Side-chain substitutions in a nanobody directed against PELO

The target was the ERF1 domain-containing protein PELO (DOM34, pelA), from environmental samples, and the sequence used may represent a single domain: MGLDETKRANEYGAIDSLIFSEKAIQSNDEQEIMNFLNDVESKGGSVYSVDATTDAGLRVTGLGGIISILRFAVESS

The starting binder was a 118-residue nanobody (VHH): QVQLVQSGGGLVQAGGSLRLSCAASVRNFGYYLIGWYRQAPGKQRELVADIFNAGYTEYADSGKGRFTISRDNAKNTVYLQMNRLKPEDTAVYYCHAINLIGTGENAWGQGTQVTVSS

Here is the predicted structure of the unmutated complex.
Amino acid sequence: MGLDETKRANEYGAIDSLIFSEKAIQSNDEQEIMNFLNDVESKGGSVYSVDATTDAGLRVTGLGGIISILRFAVESS
Amino acid sequence: QVQLVQSGGGLVQAGGSLRLSCAASVRNFGYYLIGWYRQAPGKQRELVADIFNAGYTEYADSGKGRFTISRDNAKNTVYLQMNRLKPEDTAVYYCHAINLIGTGENAWGQGTQVTVSS
């Protein structure tokens, strides 16, 4: 799930947990990402950072750098 | 700690289908990226497909269009449906799970032989 899809899920308050690698911040507008992460937390979601040099961080980076666990399904279209 | 139990392999004729299963003994199944790797004799282990919830899947080119990965969160199980099997798909298939939240804890399944006869 990319950033746009994750933002849409957050509009519904659907994000239970969000995992990101610091590479996602470096690859995007930093202020936009930080504002988004804060908004996720404000809606009760948990935000986790992974070190991009670890096995988990490399896998998260390979999946796009930002991934989420949803409380409920959200239609993508 | 994390234990993975595989099933579903075997011998099949070319053009046939198999479904592999990987059941995980964890309490936080949704935290795990779970995937299938395969290793043919004399070759390196290679990714086949992996899944993190329904929104995050990856497929290697070798099986793209023929293989489908899915997960059943109620059963803590990931499935690999393999269709239109070719002799080149012959390998030992391993499931792998890695906790993406916090710990990096990971494990491999025991391996399951898939043999595709011509």

Residues were numbered sequentially along each chain, without an antibody numbering scheme. The target site comprised strand residues Asp16, Ser17, Ile19, Tyr48, Val50 and Ile66 to Leu70, helical residues Ala56, Arg59, Val60, Gly62 and Leu63, and Met1 in a loop. All structures and effects described here came from computational prediction, and none was measured. Each design was compared with the parent, meaning the best design up to that point. The first parent was the starting nanobody, which could not be placed on the target with confidence.

1. Substituting binder Phe52 to His in CDR2 decreased predicted affinity. Histidine kept a ring at this position but made it smaller and more polar. Neither the parent nor the variant had a reliable binding geometry, so the decrease could not be traced to a contact, and the substitution was dropped.

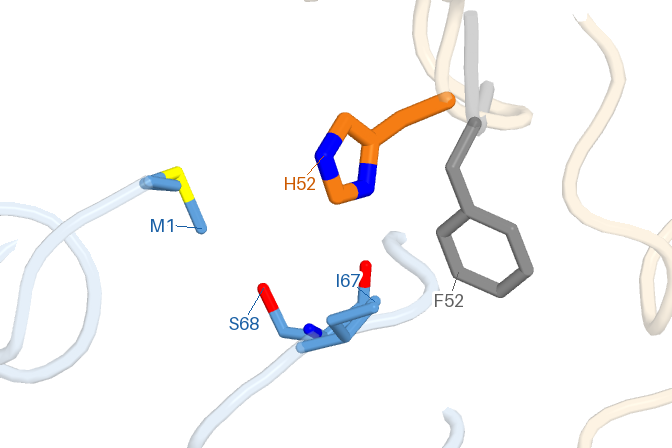
Phe52 to His near target Met1, Ile67 and Ser68, with the earlier binder overlaid on the new pose; close-ups show the old side chain in gray, the new one in orange and target residues in blue. Here and below, any dashes link polar atoms that lie close in one sampled model; the discussion ignores those that don't recur across predictions.

2. Predicted affinity also decreased with Phe52 to Trp. The indole offered more nonpolar surface than phenylalanine but required more room. The placement of the nanobody remained uncertain, leaving no structural explanation, and Phe52 was retained.

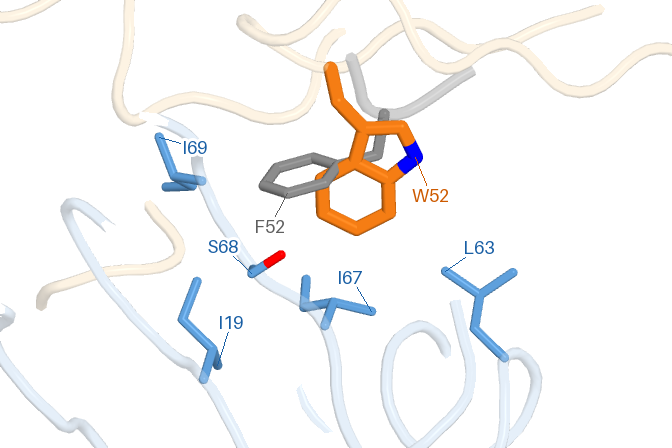
Phe52 to Trp beside target Ile19, Leu63, Ile67, Ser68 and Ile69.

3. Combining Asp50 to Asn with Phe52 to Tyr, both in CDR2, decreased predicted affinity. One substitution removed a negative charge and the other added a hydroxyl to the ring. Without a dependable model of the complex, their effects could not be separated, and neither was kept.

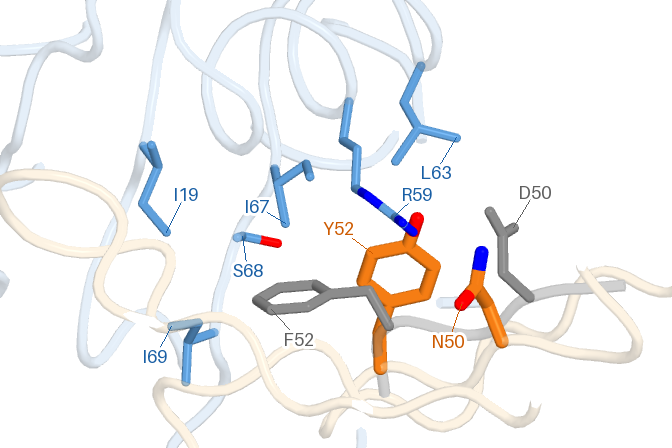
Asp50 to Asn and Phe52 to Tyr, with target Ile19, Arg59, Leu63 and Ile67 to Ile69.

4. Asp50 to Glu, together with Leu100 to Phe in CDR3, gave a decrease in predicted affinity. Both preserved the general chemistry of the side chain while enlarging it. Again no well-defined complex emerged to explain the result, and the starting sequence remained the parent.

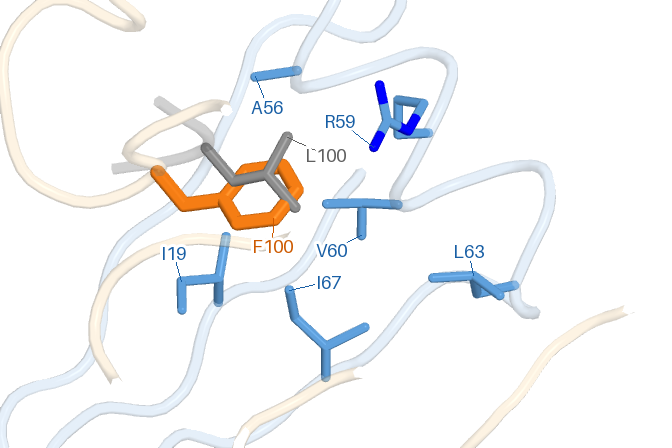
Leu100 to Phe among target Ile19, Ala56, Arg59, Val60, Leu63 and Ile67.

5. With the CDR3 substitutions Ile98 to Leu and Leu100 to Tyr, predicted affinity decreased. The first moved a branch point, and the second introduced a bulky, partly polar ring. This was the second aromatic residue at position 100 to accompany a decrease, although both came with another substitution and neither yielded trustworthy contacts. The pair was discarded.

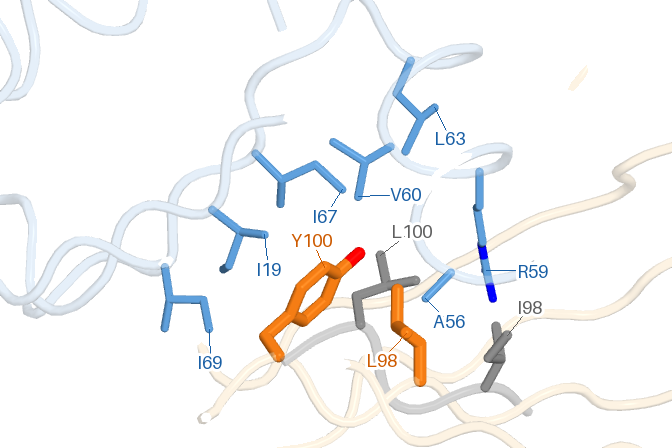
Ile98 to Leu and Leu100 to Tyr, with target residues including Ile19, Val60 and Ile67.

6. Gly30 to Arg in CDR1 and Ile101 to Pro in CDR3 together increased predicted affinity. The nanobody now took a defined position, in which Arg30 formed a salt bridge with target Asp16 and lay against Ile69, while Pro101 rested on target Ile19 and Tyr48. A complementary charge and a stiffer loop could each have helped, but their contributions were not isolated. This design became the parent.

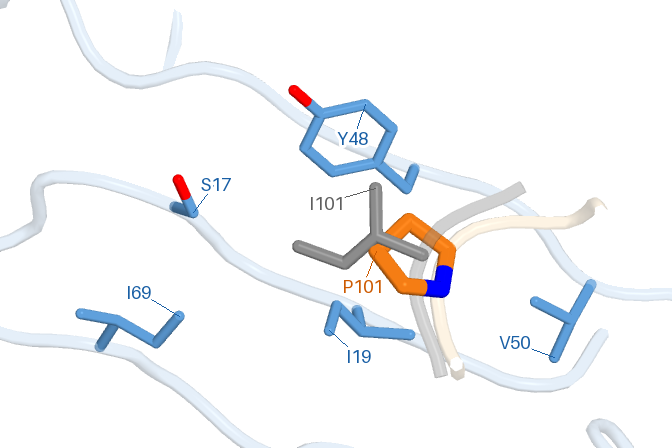
Ile101 to Pro beside target Ser17, Ile19, Tyr48, Val50 and Ile69.

7. Glu58 to Trp in CDR2, paired with His96 to Arg in CDR3, left predicted affinity essentially unchanged. Glu58 had packed against target Leu63, whereas the larger tryptophan only grazed Arg59, Gly62 and Leu63. His96 had lightly touched target Arg59, and Arg96 instead formed a salt bridge with target Asp55. Binder Leu47 gained contact with Arg59, but Tyr37 lost its hydrogen bond to that residue and Ile98 left target Asp55. Gains and losses may have cancelled, and the parent was retained.

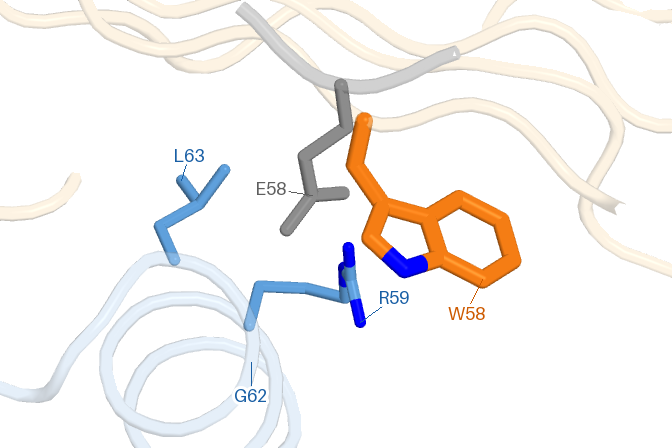
Glu58 to Trp near target Arg59, Gly62 and Leu63.

8. The single substitution Pro101 to Asp decreased predicted affinity sharply. Proline had covered target Ile19 and Tyr48, and with aspartate the whole complex became uncertain. A short, charged side chain was probably a poor match for this largely nonpolar patch, and the loop may also have lost useful rigidity. Pro101 was kept.

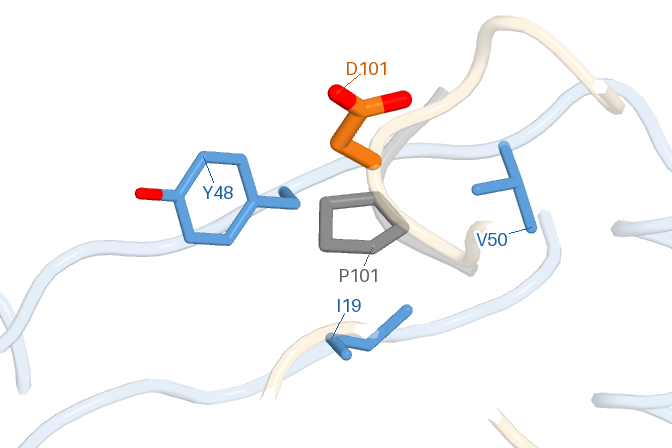
Pro101 to Asp near target Ile19, Tyr48 and Val50, with the variant overlaid on the parent's pose.

9. Glu58 to Lys produced a large increase in predicted affinity. Contact at this position moved from target Leu63 to Gly62. The binder also lost the hydrogen bond from Tyr31 to target Ser17, along with the packing of Leu33 on Leu63 and of Ile98 on target Asp55, so the contacts did not explain the gain. The charge reversal may have suited the target's overall acidity, although Lys58 formed no salt bridge. This design replaced the parent.

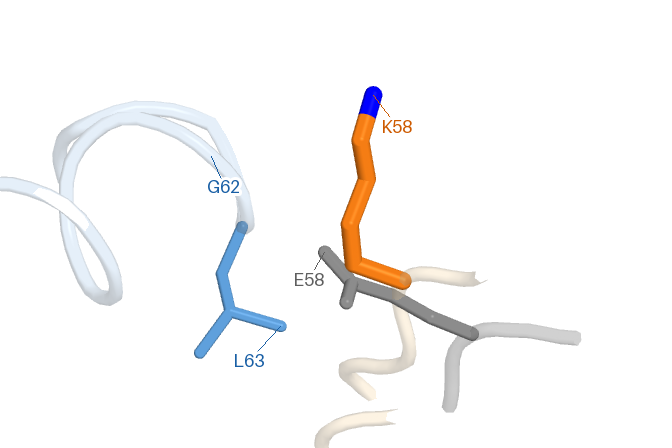
Glu58 to Lys beside target Gly62 and Leu63.

10. When Gly55 to Asp in CDR2 was combined with Gly102 to Asn in CDR3, predicted affinity increased. Gly55 had made a main-chain hydrogen bond with target Met1, which Asp55 only brushed, and position 102 had no persistent target contact before or after. Binder Tyr31, however, recovered its hydrogen bond to target Ser17. The benefit may have been indirect, since replacing glycines restricts loop flexibility. Both substitutions were carried forward.

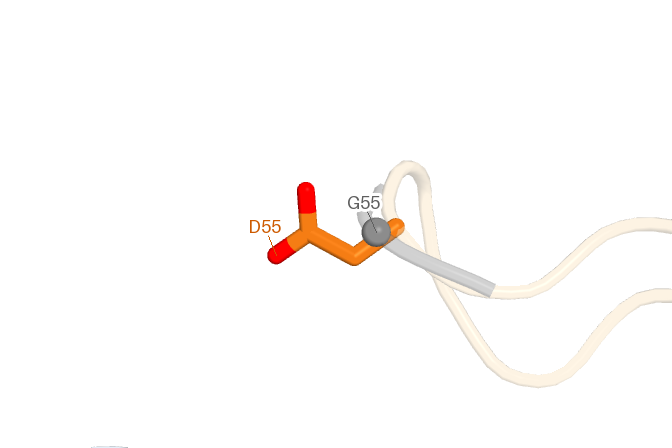
Gly55 to Asp, with no target residue close enough to be drawn.

11. A large decrease in predicted affinity followed Tyr31 to Ala in CDR1 with Pro101 to Ala. Tyr31 had hydrogen-bonded to target Ser17 and packed against Ser17 and Ile69, and alanine kept none of these contacts. Ala101 still lay against target Tyr48, as proline had. The contacts therefore pointed to loss of the tyrosine, although a more flexible CDR3 could also have contributed. The parent was unchanged.

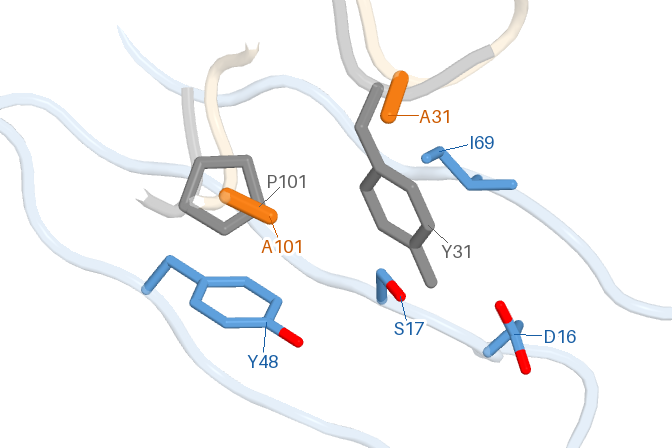
Tyr31 to Ala and Pro101 to Ala, with target Asp16, Ser17, Tyr48 and Ile69.

12. The adjacent CDR2 substitutions Asp55 to Phe and Tyr56 to Phe increased predicted affinity. Where aspartate had made only glancing contact, Phe55 packed against target Met1 and restored the main-chain hydrogen bond. Phe56 gave up the tyrosine's hydrogen bonds to target Ser68 and its contact with Leu63, but lay against Met1, Ile67 and Ser68. Better nonpolar coverage around Met1 plausibly outweighed the lost polar bonds, though neither substitution was tested alone. The pair entered the parent.

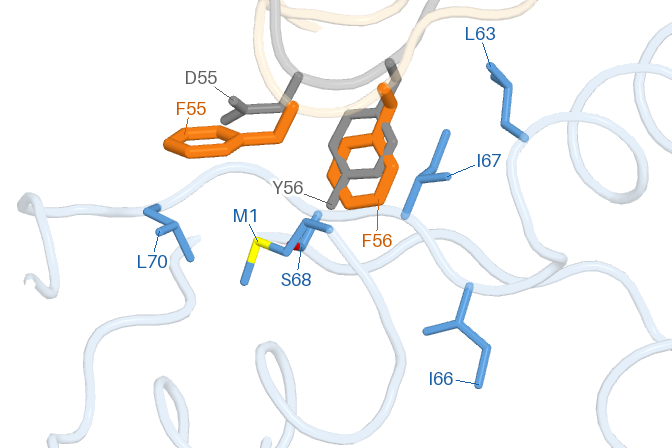
Asp55 to Phe and Tyr56 to Phe, with target Met1, Leu63, Ile66 to Ser68 and Leu70.

13. Predicted affinity decreased on substituting Phe55 to Glu and Pro101 to Lys. Like the earlier aspartate, Glu55 scarcely reached target Met1, and both the packing and the main-chain hydrogen bond were lost. Lys101 maintained contact with target Tyr48, perhaps through its aliphatic stem. The visible loss was thus at position 55, but a cost from replacing proline could not be excluded. Neither substitution was adopted.

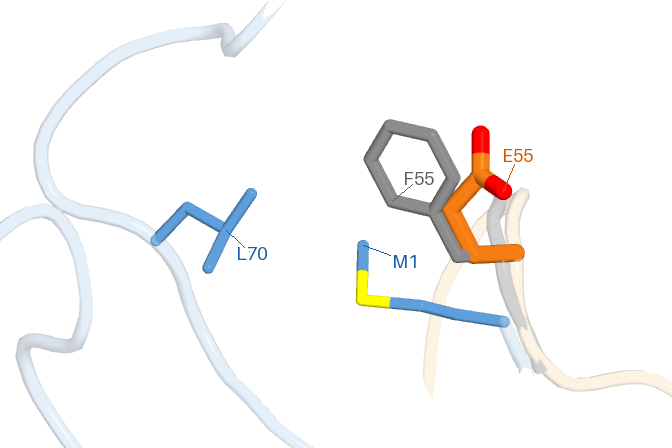
Phe55 to Glu near target Met1 and Leu70.

14. Gly35 to Tyr in CDR1 and Asp50 to Pro together decreased predicted affinity greatly. In the parent, Gly35 lay at the edge of contact with target Arg59, while Asp50 packed against that arginine and formed a salt bridge with it. The variant could no longer be positioned reliably. Loss of the charge pair, crowding by tyrosine and backbone strain from proline were all possible causes, and the design was set aside.

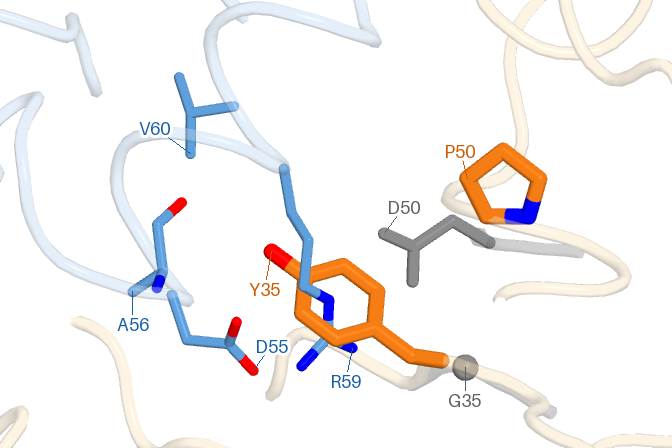
Gly35 to Tyr and Asp50 to Pro near target Asp55, Ala56, Arg59 and Val60, with the variant overlaid on the parent's pose.

15. Introducing Phe52 to Val and Leu100 to Val decreased predicted affinity. Phe52 had packed against target Ile19, Ile67 and Ile69, whereas valine made only marginal contacts with Leu63 and Ile67 to Ile69. Val100 kept target Ile19 but exchanged Val60 for Ile67. Elsewhere, binder Tyr31 shifted from Ser17 to Asp16, Arg30 gained a hydrogen bond to the Leu70 backbone, and Phe55 lost its bond to Met1. The smaller side chains probably underfilled the hydrophobic surface and let the binder shift. The parent was retained.

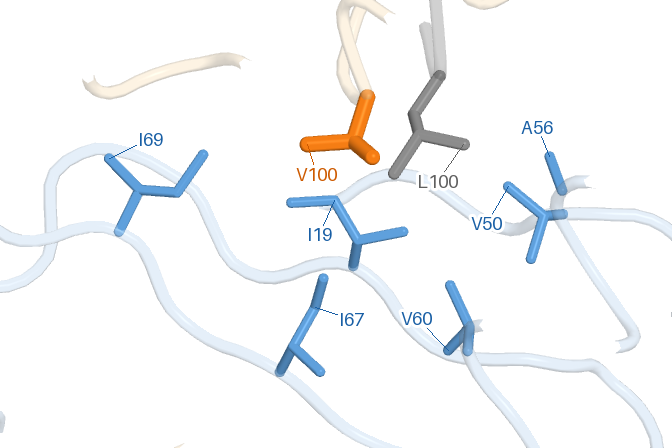
Leu100 to Val among target Ile19, Val50, Ala56, Val60, Ile67 and Ile69.

16. Asn53 to His with Lys58 to Ile, both in CDR2, caused a large decrease in predicted affinity. Asn53 had hydrogen-bonded to the backbone of target Ser68, while histidine instead leaned against Ile69. Ile58 kept contact with target Gly62 and added Leu63, but binder Phe55 lost both its packing and its hydrogen bond with Met1. The added nonpolar contact apparently could not offset the lost bonds and positive charge. Neither substitution was kept.

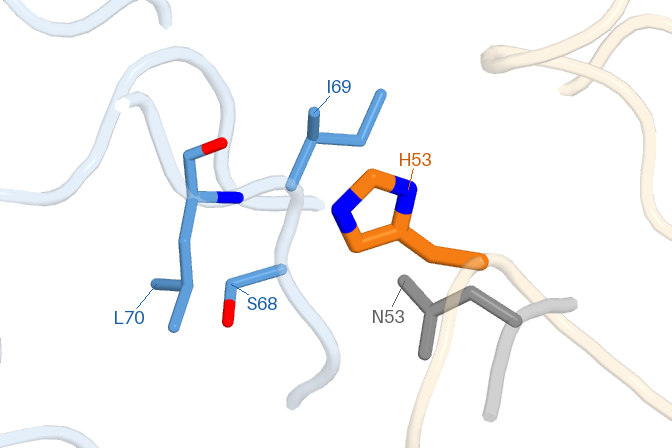
Asn53 to His beside target Ser68, Ile69 and Leu70.

The best design overall was design 12, with a confidently modelled interface and a large increase in predicted affinity over the start. It carried Gly30 to Arg, Gly55 to Phe, Tyr56 to Phe, Glu58 to Lys, Ile101 to Pro and Gly102 to Asn.

Its sequence was: QVQLVQSGGGLVQAGGSLRLSCAASVRNFRYYLIGWYRQAPGKQRELVADIFNAFFTKYADSGKGRFTISRDNAKNTVYLQMNRLKPEDTAVYYCHAINLPNTGENAWGQGTQVTVSS

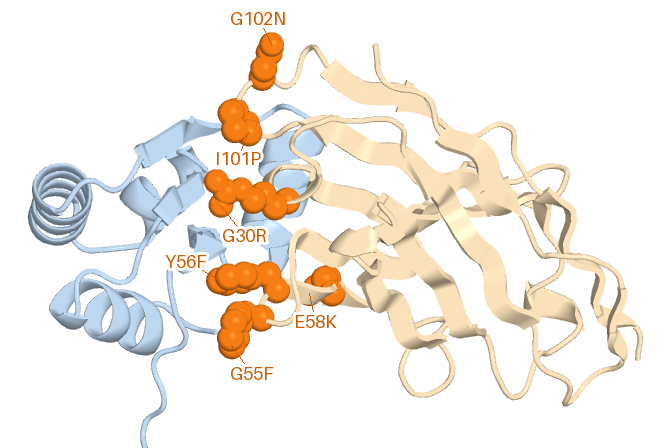
The whole final complex, with the target in pale blue, the binder in pale orange and side chains that differ from the start as orange spheres.

Taken together, the predictions favored a binder that covered the target's hydrophobic strands and paired with the polar groups around them. Binder Phe52 and Leu100 supplied the nonpolar bulk over target Ile19, Val60, Ile67 and Ile69, with Pro101 on Tyr48 and phenylalanines at 55 and 56 against Met1. The polar anchors were binder Arg30 with target Asp16, Tyr31 with Ser17, Asn53 with the Ser68 backbone, and Asp50, Tyr37 and His96 around Arg59. Lysine was preferred at position 58, for reasons the contacts left open.

The predictions argued most directly against aspartate at binder position 101 and glutamate at 58. With less certainty, because the substitutions were paired or the poses unresolved, they also disfavored shortening Tyr31, replacing Asp50, Phe52, Asn53 or Leu100, adding bulk at Gly35, and exchanging Phe55 for an acidic residue.